Refining an antibody Fv against the CRISPR protein Cmr5

The target is the CRISPR type III-B/RAMP module-associated protein Cmr5 from Lentisphaerota, with the sequence: MNLEQIRAHNALTATQNPDRRLRGEYVKKIPAMIIQNGLLGAIAFALGKKDNDYKNIFSAVLTHLSSDQIRLNLETQPEALEVFLEALAGESSAVLRAITTETLAYLNYLRRFVAKEE
The starting antibody has a heavy chain (HC) and a light chain (LC), each numbered sequentially from its first residue: VH: EVQLQQSGAELVRPGASVKLSCTASGFTFTRSSIHWVKQRPEQGLEWIGRILPSNGDTRYAPKFQDKATITADTSSNTAYLQLSSLTSEDTAVYYCTRAKLGILPRFDYWGQGTTLTVSS VL: DIQMTQTTSSLSASLGDRVTISCRASQDVGSGVNWYQQKPDGTVKLLIYYTSELQSGVPSRFSGSGSGTDYSLTISNLEQEDIATYFCQQNYNRPLTFGGGTKLEIK

Structure prediction before any mutation:
């Protein structure tokens, strides 16, 4: 599978997870939030929310970033957003940009598939 | 101070098993991944695999899938490498090393290495 | 598996020299290349990560560059303490793989 196929496959799988409901309204907001406030700011926002709607979306992102098929090969786990935020805060701009770029590319697919399932 | 303290040298016979240990201090064990690396003279470094101590998840290089078992004990901040069915090819220095969770793997702290000699 | 090749296994240089150590990946590794120093006593240190990012506490005379399949480590103003074996390593795909090492000696 090529990278676009991997992104699409992981996004579709995430929409089918019965334990983490994804809402299209919230998925649509995250790319702009990342562009305006950075990936760090977007994750911090999600961690500050009382409900899990944004956290579920970032858990799907972490699952994608952690998959063996993704060339970034990140060492993380889906429920460890606090750990991930802490790690990103200590990273160079180059590494942070690479992770941000892949996150945005994945979210383009996730956005489309969540909208279809609603 | 970050430290990874490895167990002492081992001399074992072919066919046996051995369990090497790596005890961490100076950092949060459950916020890291612990990796094992094999070094033979003239052969360079080979990545064996790693464990996420927080949940016990493991990944192995295909070459070591049936040779190595990596475990961790969070109560003692210790990771273990068990090697089975030992042969002379397993004679090497074994390093444990860490990477922080949530970032691209880079090994910023290494143990001192444990020499394993497999001899008949 | 991605093979990392350091064709120069041994290198001699004089104090004060500028030394470049090369590493080639068997496929594009997306700049996911780290460099390690192993001293004669076996001590291993991370020098450079993500091709060119200097690890905290590492002297600025160490630098990294490259892209695609071709990467290098440069040591400017070589010092006695730089006697070591240097390994490149890709972290782009599992299994993580290392180059064969380049042993640096002072004339």
């Amino acid at each position: 599978m090529n990278l676009e196929q991997i992104r699409a496959h992981n996004a579709l799988t995430a929409t089918q997870n019965p334990d983490r409901r994804l809402r299209g309204e919230y998925v649509k907001k995250i790319p702009a939030m990342i562009i305006q406030n950075g990936l760090l700011g977007a994750i911090a926002f999600a961690l500050g929310k009382k409900d899990n709607d944004y956290k579920n979306i970032f858990s799907a992102v972490l699952t994608h970033l952690s998959s063996d098929q993704i060339r970034l090969n990140l060492e993380t786990q889906p429920e460890a957003l606090e750990v991930f935020l802490e790690a990103l805060a200590g990273e160079s701009s180059a590494v942070l940009r690479a992770i941000t770029t892949e996150t945005l590319a994945y979210l383009n697919y996730l956005r489309r598939f969540v909208a279809k399932e609603e | 101070e970050v430290q990874l303290q490895q167990s002492g040298a081992e001399l074992v016979r072919p066919g046996a098993s051995v369990k090497l240990s790596c005890t961490a201090s100076g950092f949060t064990f459950t916020r890291s991944s612990i990796h094992w690396v094999k070094q033979r003279p003239e052969q360079g470094l080979e990545w064996i695999g790693r464990i996420l101590p927080s949940n016990g998840d493991t990944r192995y290089a295909p070459k070591f899938q049936d040779k190595a078992t990596i475990t961790a004990d969070t109560s003692s901040n210790t990771a273990y490498l068990q090697l089975s069915s030992l042969t002379s090819e397993d004679t090497a220095v074994y390093y444990c090393t860490r990477a922080k969770l949530g970032i691209l793997p880079r090994f910023d702290y290494w143990g001192q290495g444990t020499t394993l000699t497999v001899s008949s | 598996d991605i093979q990392m090749t350091q064709t120069t296994s041994s290198l001699s240089a004089s104090l004060g020299d500028r030394v470049t150590i090369s590493c080639r990946a068997s496929q594009d590794v997306g700049s996911g290349v780290n460099w390690y120093q192993q001293k004669p006593d076996g001590t291993v240190k991370l020098l450079i990560y993500y091709t060119s990012e200097l690890q905290s506490g590492v002297p600025s005379r160490f630098s990294g560059s490259g892209s695609g399949t071709d990467y290098s480590l440069t040591i400017s103003n070589l010092e006695q303490e730089d006697i070591a074996t240097y390994f490149c390593q890709q972290n782009y795909n599992r299994p993580l793989t290392f180059g064969g090492g380049t042993k640096l000696e002072i004339k």
Every structure and every effect on binding described here was computed, not measured in an experiment.

The first variant carried the mutation LC T51->A in CDR-L2. It was predicted to be neutral, so the template, here the starting antibody, was kept. LC T51 made no steady contact with the target, and neither did the alanine that replaced it. Removing a small polar side chain that touches nothing would be expected to cost little, which is consistent with the result.

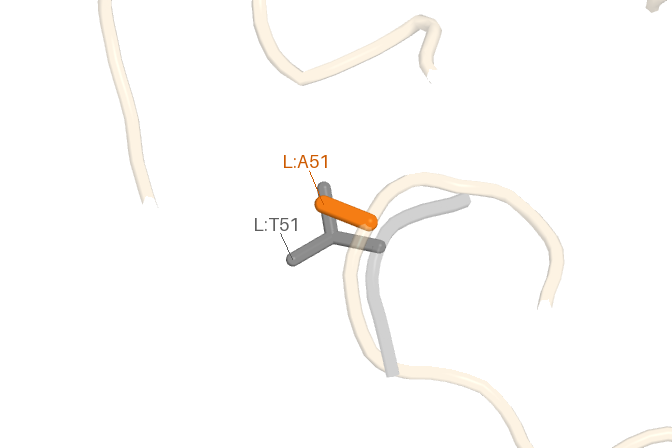
LC T51->A, with the old side chain in gray and the new one in orange; no target residue, which would be blue, lies close enough to be drawn. These views use one predicted model apiece and draw its polar contacts as dashes; the description keeps to bonds found in a majority of the models.

The second variant combined two mutations in CDR-H3, HC L101->I + HC I103->S. Predicted affinity rose, and this variant became the template. At position 101 little changed: leucine had packed on target V83, and so did isoleucine. At position 103 the character of the contact shifted. HC I103 had packed on target A87 and E91, whereas HC S103 formed an H-bond to E91, and the backbone pairing with target E75 was kept. Elsewhere, LC Y49 now packed on target V95, while HC L104 no longer packed on target L74. A polar side chain plausibly suits the charged E91 better than isoleucine did, but the two mutations were made together and their shares cannot be separated.

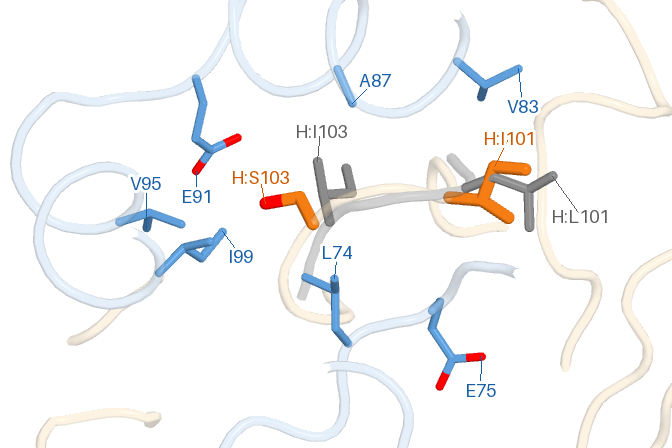
HC L101->I and HC I103->S, shown with target residues L74, E75, V83, A87, E91, V95 and I99.

The next variant changed one residue of the same loop, HC P105->I. The mutation was predicted to be beneficial, and the template was updated to include it. HC P105 had packed on target N73 and E75. HC I105 kept both contacts, added L74, and formed a backbone-to-backbone H-bond with N73. Its neighbors also touched more of the target: HC L52 now packed on E75, HC I101 on Q77, and HC L104 on L74. The likely reason is that isoleucine offers a larger nonpolar surface than proline.

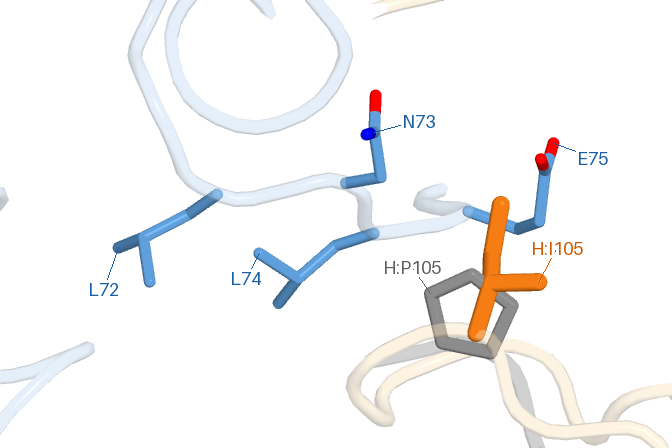
HC P105->I, shown with target residues L72, N73, L74 and E75.

Attention then moved to CDR-L2, where a variant carried LC Y50->D. This mutation was computed to be strongly unfavorable, and the template was left unchanged. LC Y50 had packed on target A94 and V95, two nonpolar helix residues. The aspartate could not be placed with confidence, so its own contacts are uncertain. The inference is that a small, negatively charged side chain cannot replace a large aromatic ring against a nonpolar surface.

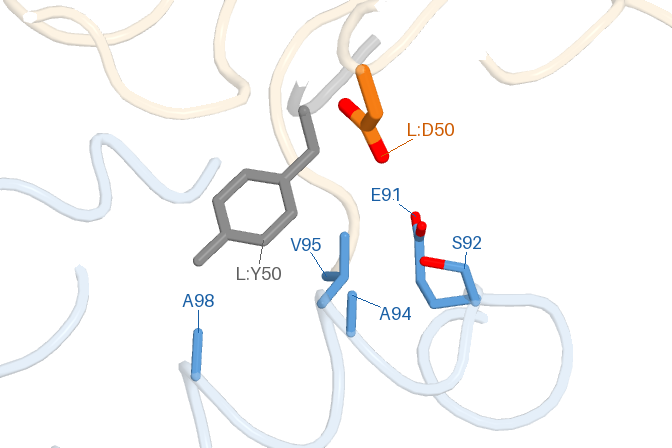
LC Y50->D, shown with target residues E91, S92, A94, V95 and A98.

In CDR-H2, the following variant carried HC S54->Y. Predicted affinity rose again, and the tyrosine was carried forward in the template. HC S54 had formed an H-bond to target Q77, and HC Y54 packed on that same residue instead. Here a broad contact appears to have been worth more than a single H-bond, probably because the aromatic ring covers much more of the glutamine than serine can.

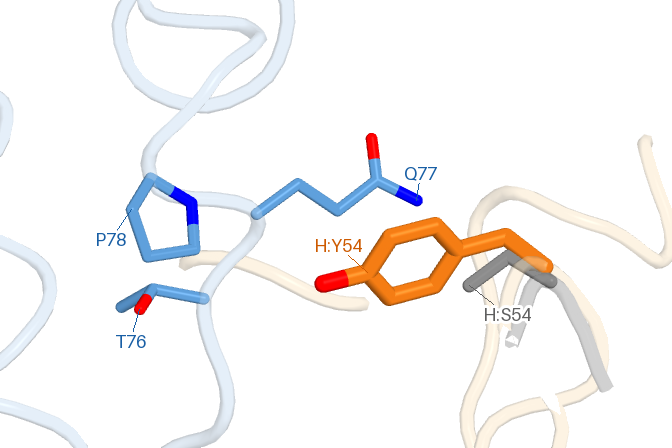
HC S54->Y, shown with target residues T76, Q77 and P78.

One mutation in each chain made up the next variant, HC Y54->N + LC N93->E. It was expected to reduce affinity greatly, and the template did not change. HC N54 made only slight contact with target Q77, on which the tyrosine had packed. In CDR-L3, LC N93 had packed on target Q69 and formed an H-bond to it; LC E93 made only marginal contact with D68, Q69 and N73. Other contacts disappeared as well, including a backbone H-bond from HC T30 to Q77, the packing of HC L52 on E75, and an H-bond from LC Y92 to R71. A few were gained, such as LC Y50 packing on A98. Placing a negative charge near target D68 may have been unfavorable, but the pair does not show how much each mutation contributed.

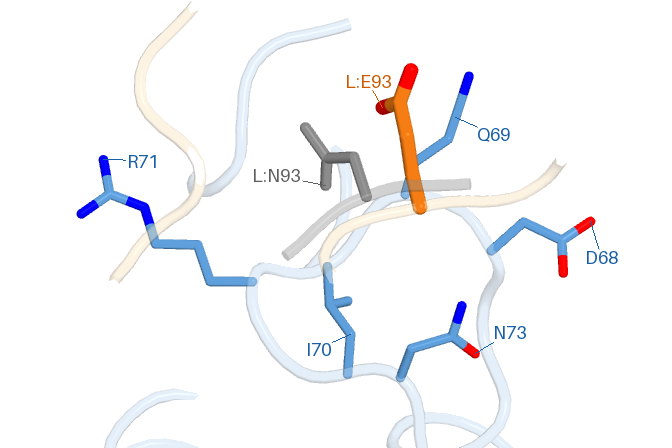
LC N93->E, shown with target residues D68, Q69, I70, R71 and N73.

Two heavy-chain loops were altered together in the variant HC Y54->S + HC I101->G. Predicted affinity fell sharply, and the template was retained. HC S54 formed an H-bond to target Q77 in place of the tyrosine's packing. HC I101 had packed on target E75, T76 and Q77, while HC G101 made only faint contact with E75, V83 and A87. Backbone H-bonds from HC T30 to Q77 and between HC I105 and N73 were also lost. The serine simply reversed a mutation that had been predicted to help, so some loss was to be expected. Because the fall was large, the missing isoleucine side chain probably contributed too, though this pair cannot prove it.

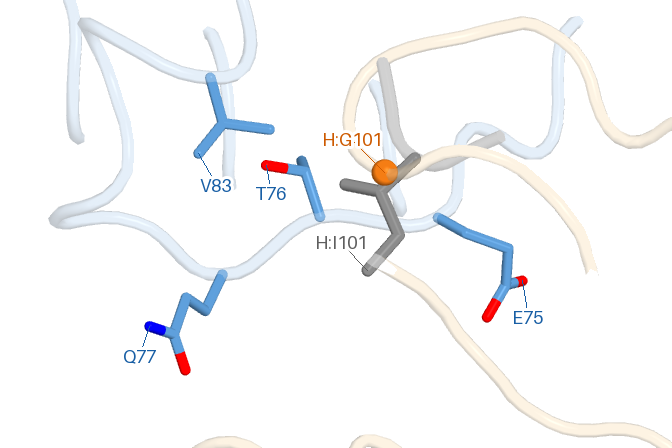
HC I101->G, shown with target residues E75, T76, Q77 and V83.

The variant that followed paired CDR-H3 with CDR-L3, as HC G102->S + LC N91->K. It was predicted to be highly deleterious, so the template stayed as it was. Contacts at the mutated positions do not account for this. HC S102 kept the backbone pairing with target E75 and added packing on F84; LC K91 kept its backbone H-bond to N73 and added a side-chain H-bond to the backbone of L72. The losses were at neighboring residues: HC I101 no longer packed on E75 or T76, nor HC L104 on L74. A side chain at position 102 may have crowded the loop, but the lysine could also have been responsible.

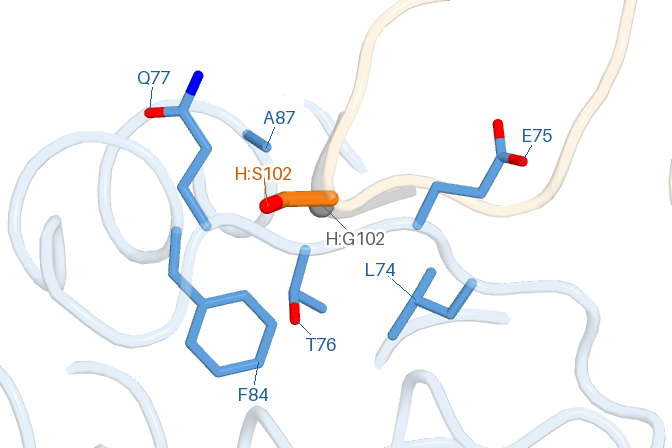
HC G102->S, shown with target residues L74, E75, T76, Q77, F84 and A87.

A framework residue beside CDR-L2 was changed next, in the variant LC Y49->R. The mutation was computed to make no real difference, and the template was kept. LC Y49 had packed on target V95, whereas LC R49 only grazed G90. Around it, HC L104 gained a backbone H-bond to E91 and LC E53 exchanged packing on S92 for an H-bond, while LC R94 lost its H-bond to N73. These gains and losses may roughly cancel, which would suggest that the tyrosine's contact with V95 carried little weight.

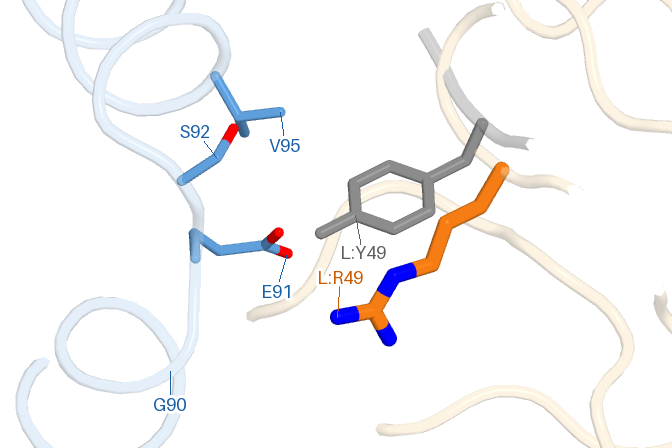
LC Y49->R, shown with target residues G90, E91, S92 and V95.

Position 103 was revisited with HC S103->N. Predicted affinity was essentially unchanged, and the serine remained in the template. HC S103 had formed an H-bond to target E91. HC N103 kept that bond, packed on E91, and added a side-chain H-bond to the backbone of A87. HC L104 also gained contacts with N73 and E91. The contacts do not explain why these additions brought no predicted gain. Both side chains are small and polar, which fits their similar standing beside a charged residue.

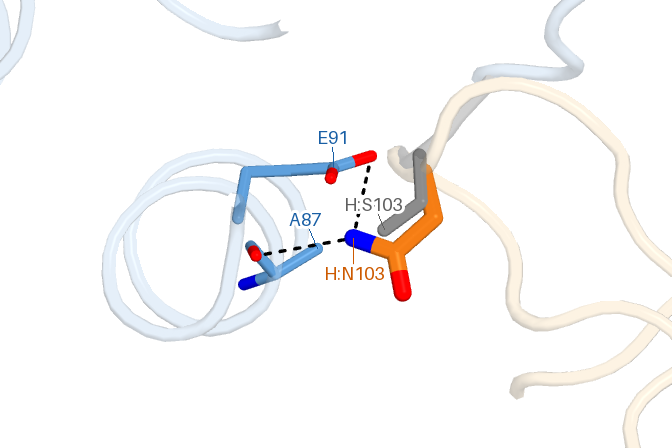
HC S103->N, shown with target residues A87 and E91.

LC position 49 was tested again with the variant LC Y49->H. It too was predicted to be neutral, and the template was not replaced. Histidine made no steady contact with the target, so the packing on V95 was lost. HC L104 gained a backbone H-bond to E91, and LC E53 an H-bond to S92. With arginine and histidine both level with tyrosine, this position appears to tolerate quite different side chains.

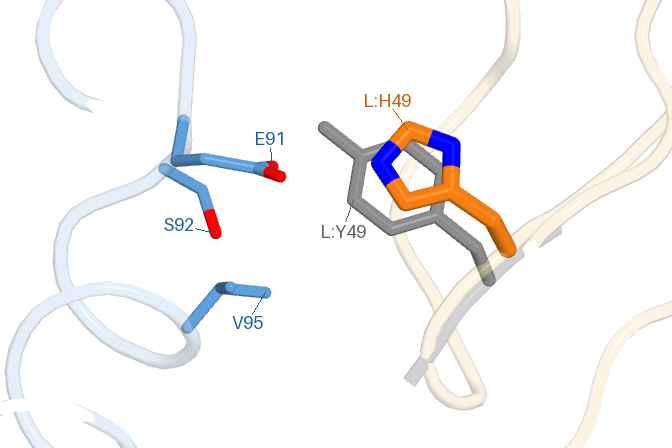
LC Y49->H, shown with target residues E91, S92 and V95.

Back in CDR-H2, a variant carried HC R59->H. The mutation was expected to reduce affinity, and the arginine was kept in the template. HC R59 had formed a salt bridge with target D68, but HC H59 scarcely met that residue. In the light chain, LC Y92 lost its H-bond to R71, and LC N93 lost both its H-bond to Q69 and its packing there. The simplest reading is that histidine, shorter and usually uncharged at neutral pH, could not replace arginine's positive charge opposite D68.

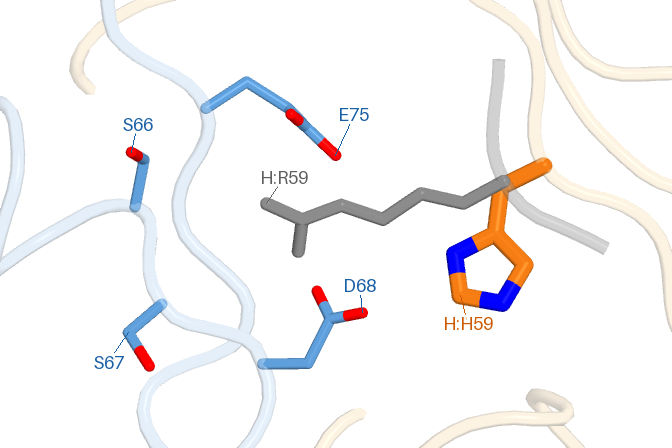
HC R59->H, shown with target residues S66, S67, D68 and E75.

Position 102 was then changed alone, as HC G102->E. Predicted affinity fell, and the template kept its glycine. The glutamate made many contacts of its own: it packed on target T76, Q77, V83 and F84, formed a side-chain H-bond to the backbone of Q77, and preserved the backbone pairing with E75. Yet HC T30 lost its backbone H-bond to Q77, HC I101 its packing on T76, and HC L104 its packing on L74. The last two losses also accompanied serine at this position, so it is plausible that any added side chain here disturbs its neighbors.

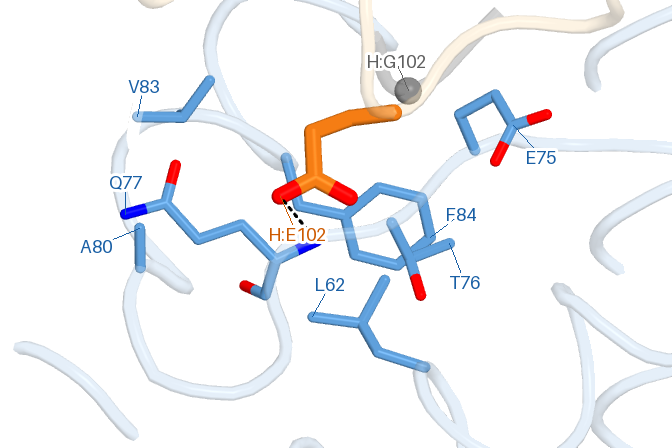
HC G102->E, shown with target residues L62, E75, T76, Q77, A80, V83 and F84.

A conservative change in CDR-H2 came next, HC L52->V. It was computed to be unfavorable, and the leucine stayed in the template. HC L52 had packed on target E75, a contact that valine almost entirely gave up. HC Y54 gained packing and an H-bond at E79, and LC Y50 packed on A98, but these did not offset the predicted loss. Valine is one carbon smaller than leucine, which probably leaves it too short to cover E75 well.

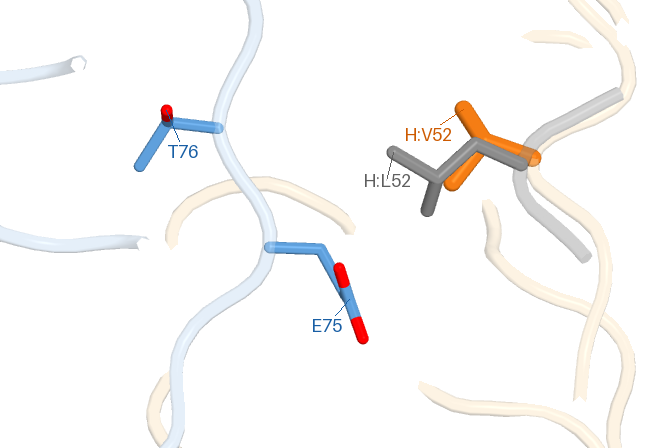
HC L52->V, shown with target residues E75 and T76.

Another variant joined the two chains, HC Y54->N + LC L96->Y. It was predicted to be strongly deleterious, and the template was unchanged. HC N54 formed an H-bond to target Q77 but lost the tyrosine's packing. LC L96 had packed on N73, while LC Y96 had no steady contact. HC T30 lost its backbone H-bond to Q77, and HC I101 shifted from E75 and T76 toward V83. A smaller side chain at HC 54 may explain part of the fall, but the contribution of LC Y96 cannot be isolated.

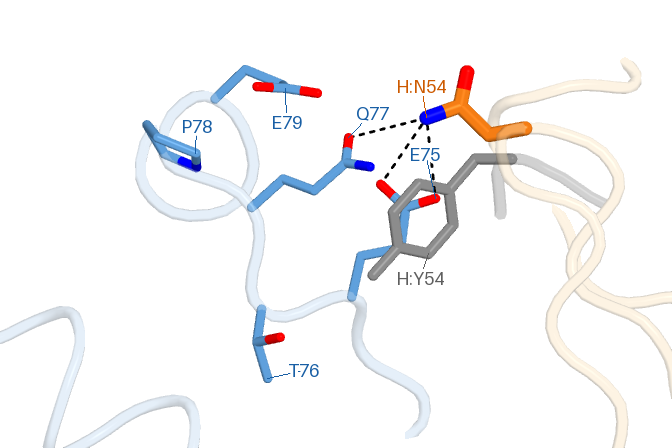
HC Y54->N, shown with target residues E75, T76, Q77, P78 and E79.

The best design overall was therefore the template carrying HC S54->Y, HC L101->I, HC I103->S and HC P105->I, whose predicted affinity was far above that of the starting antibody. Its sequence is: VH: EVQLQQSGAELVRPGASVKLSCTASGFTFTRSSIHWVKQRPEQGLEWIGRILPYNGDTRYAPKFQDKATITADTSSNTAYLQLSSLTSEDTAVYYCTRAKIGSLIRFDYWGQGTTLTVSS VL: DIQMTQTTSSLSASLGDRVTISCRASQDVGSGVNWYQQKPDGTVKLLIYYTSELQSGVPSRFSGSGSGTDYSLTISNLEQEDIATYFCQQNYNRPLTFGGGTKLEIK

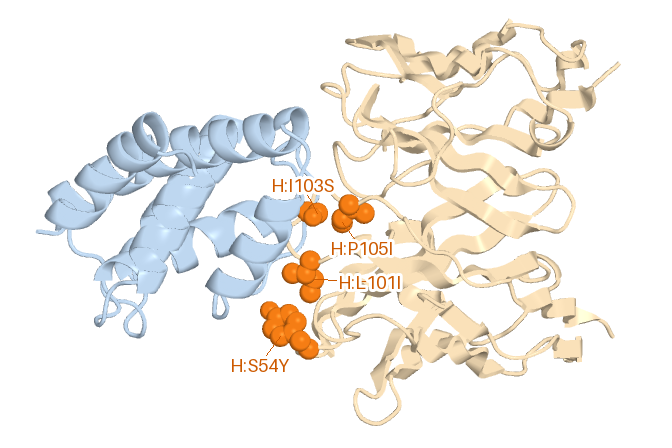
The whole final complex, with the target in pale blue, the antibody in pale orange, and the side chains that differ from the start as orange spheres.

Taken together, the predictions favor a binder that covers the target's loop from D68 to Q77 and reaches the neighboring helices. At HC 54 they favor a large aromatic side chain over Q77; serine was predicted to be weaker, and asparagine appeared only in unfavorable pairs. HC 52 needs the full length of leucine against E75, and HC 105 favors isoleucine over proline beside N73, L74 and E75. HC 102 is best left as glycine: glutamate alone was unfavorable, and serine was so in combination. At HC 103 a small polar residue near E91 is suitable, with serine and asparagine equivalent. Isoleucine at HC 101 seems worth keeping, although glycine was tested only alongside another mutation.

Charge and polarity should match the target. HC R59 is favored opposite D68, and the other salt bridges, from HC R31 to E86, HC R50 to E75, HC R106 to E91, and LC R94 to D68 and E75, look sensible to preserve, though none was tested. LC Y50 should remain a large aromatic residue against A94 and V95, where aspartate was strongly unfavorable. LC N91, N93 and L96 are prudent to keep, but the evidence for each comes from paired mutations. LC 49 and LC 51 leave more freedom. Above all, the predictions advise against small or acidic replacements where a side chain covers the target, and against judging a mutation only by the new contacts it makes.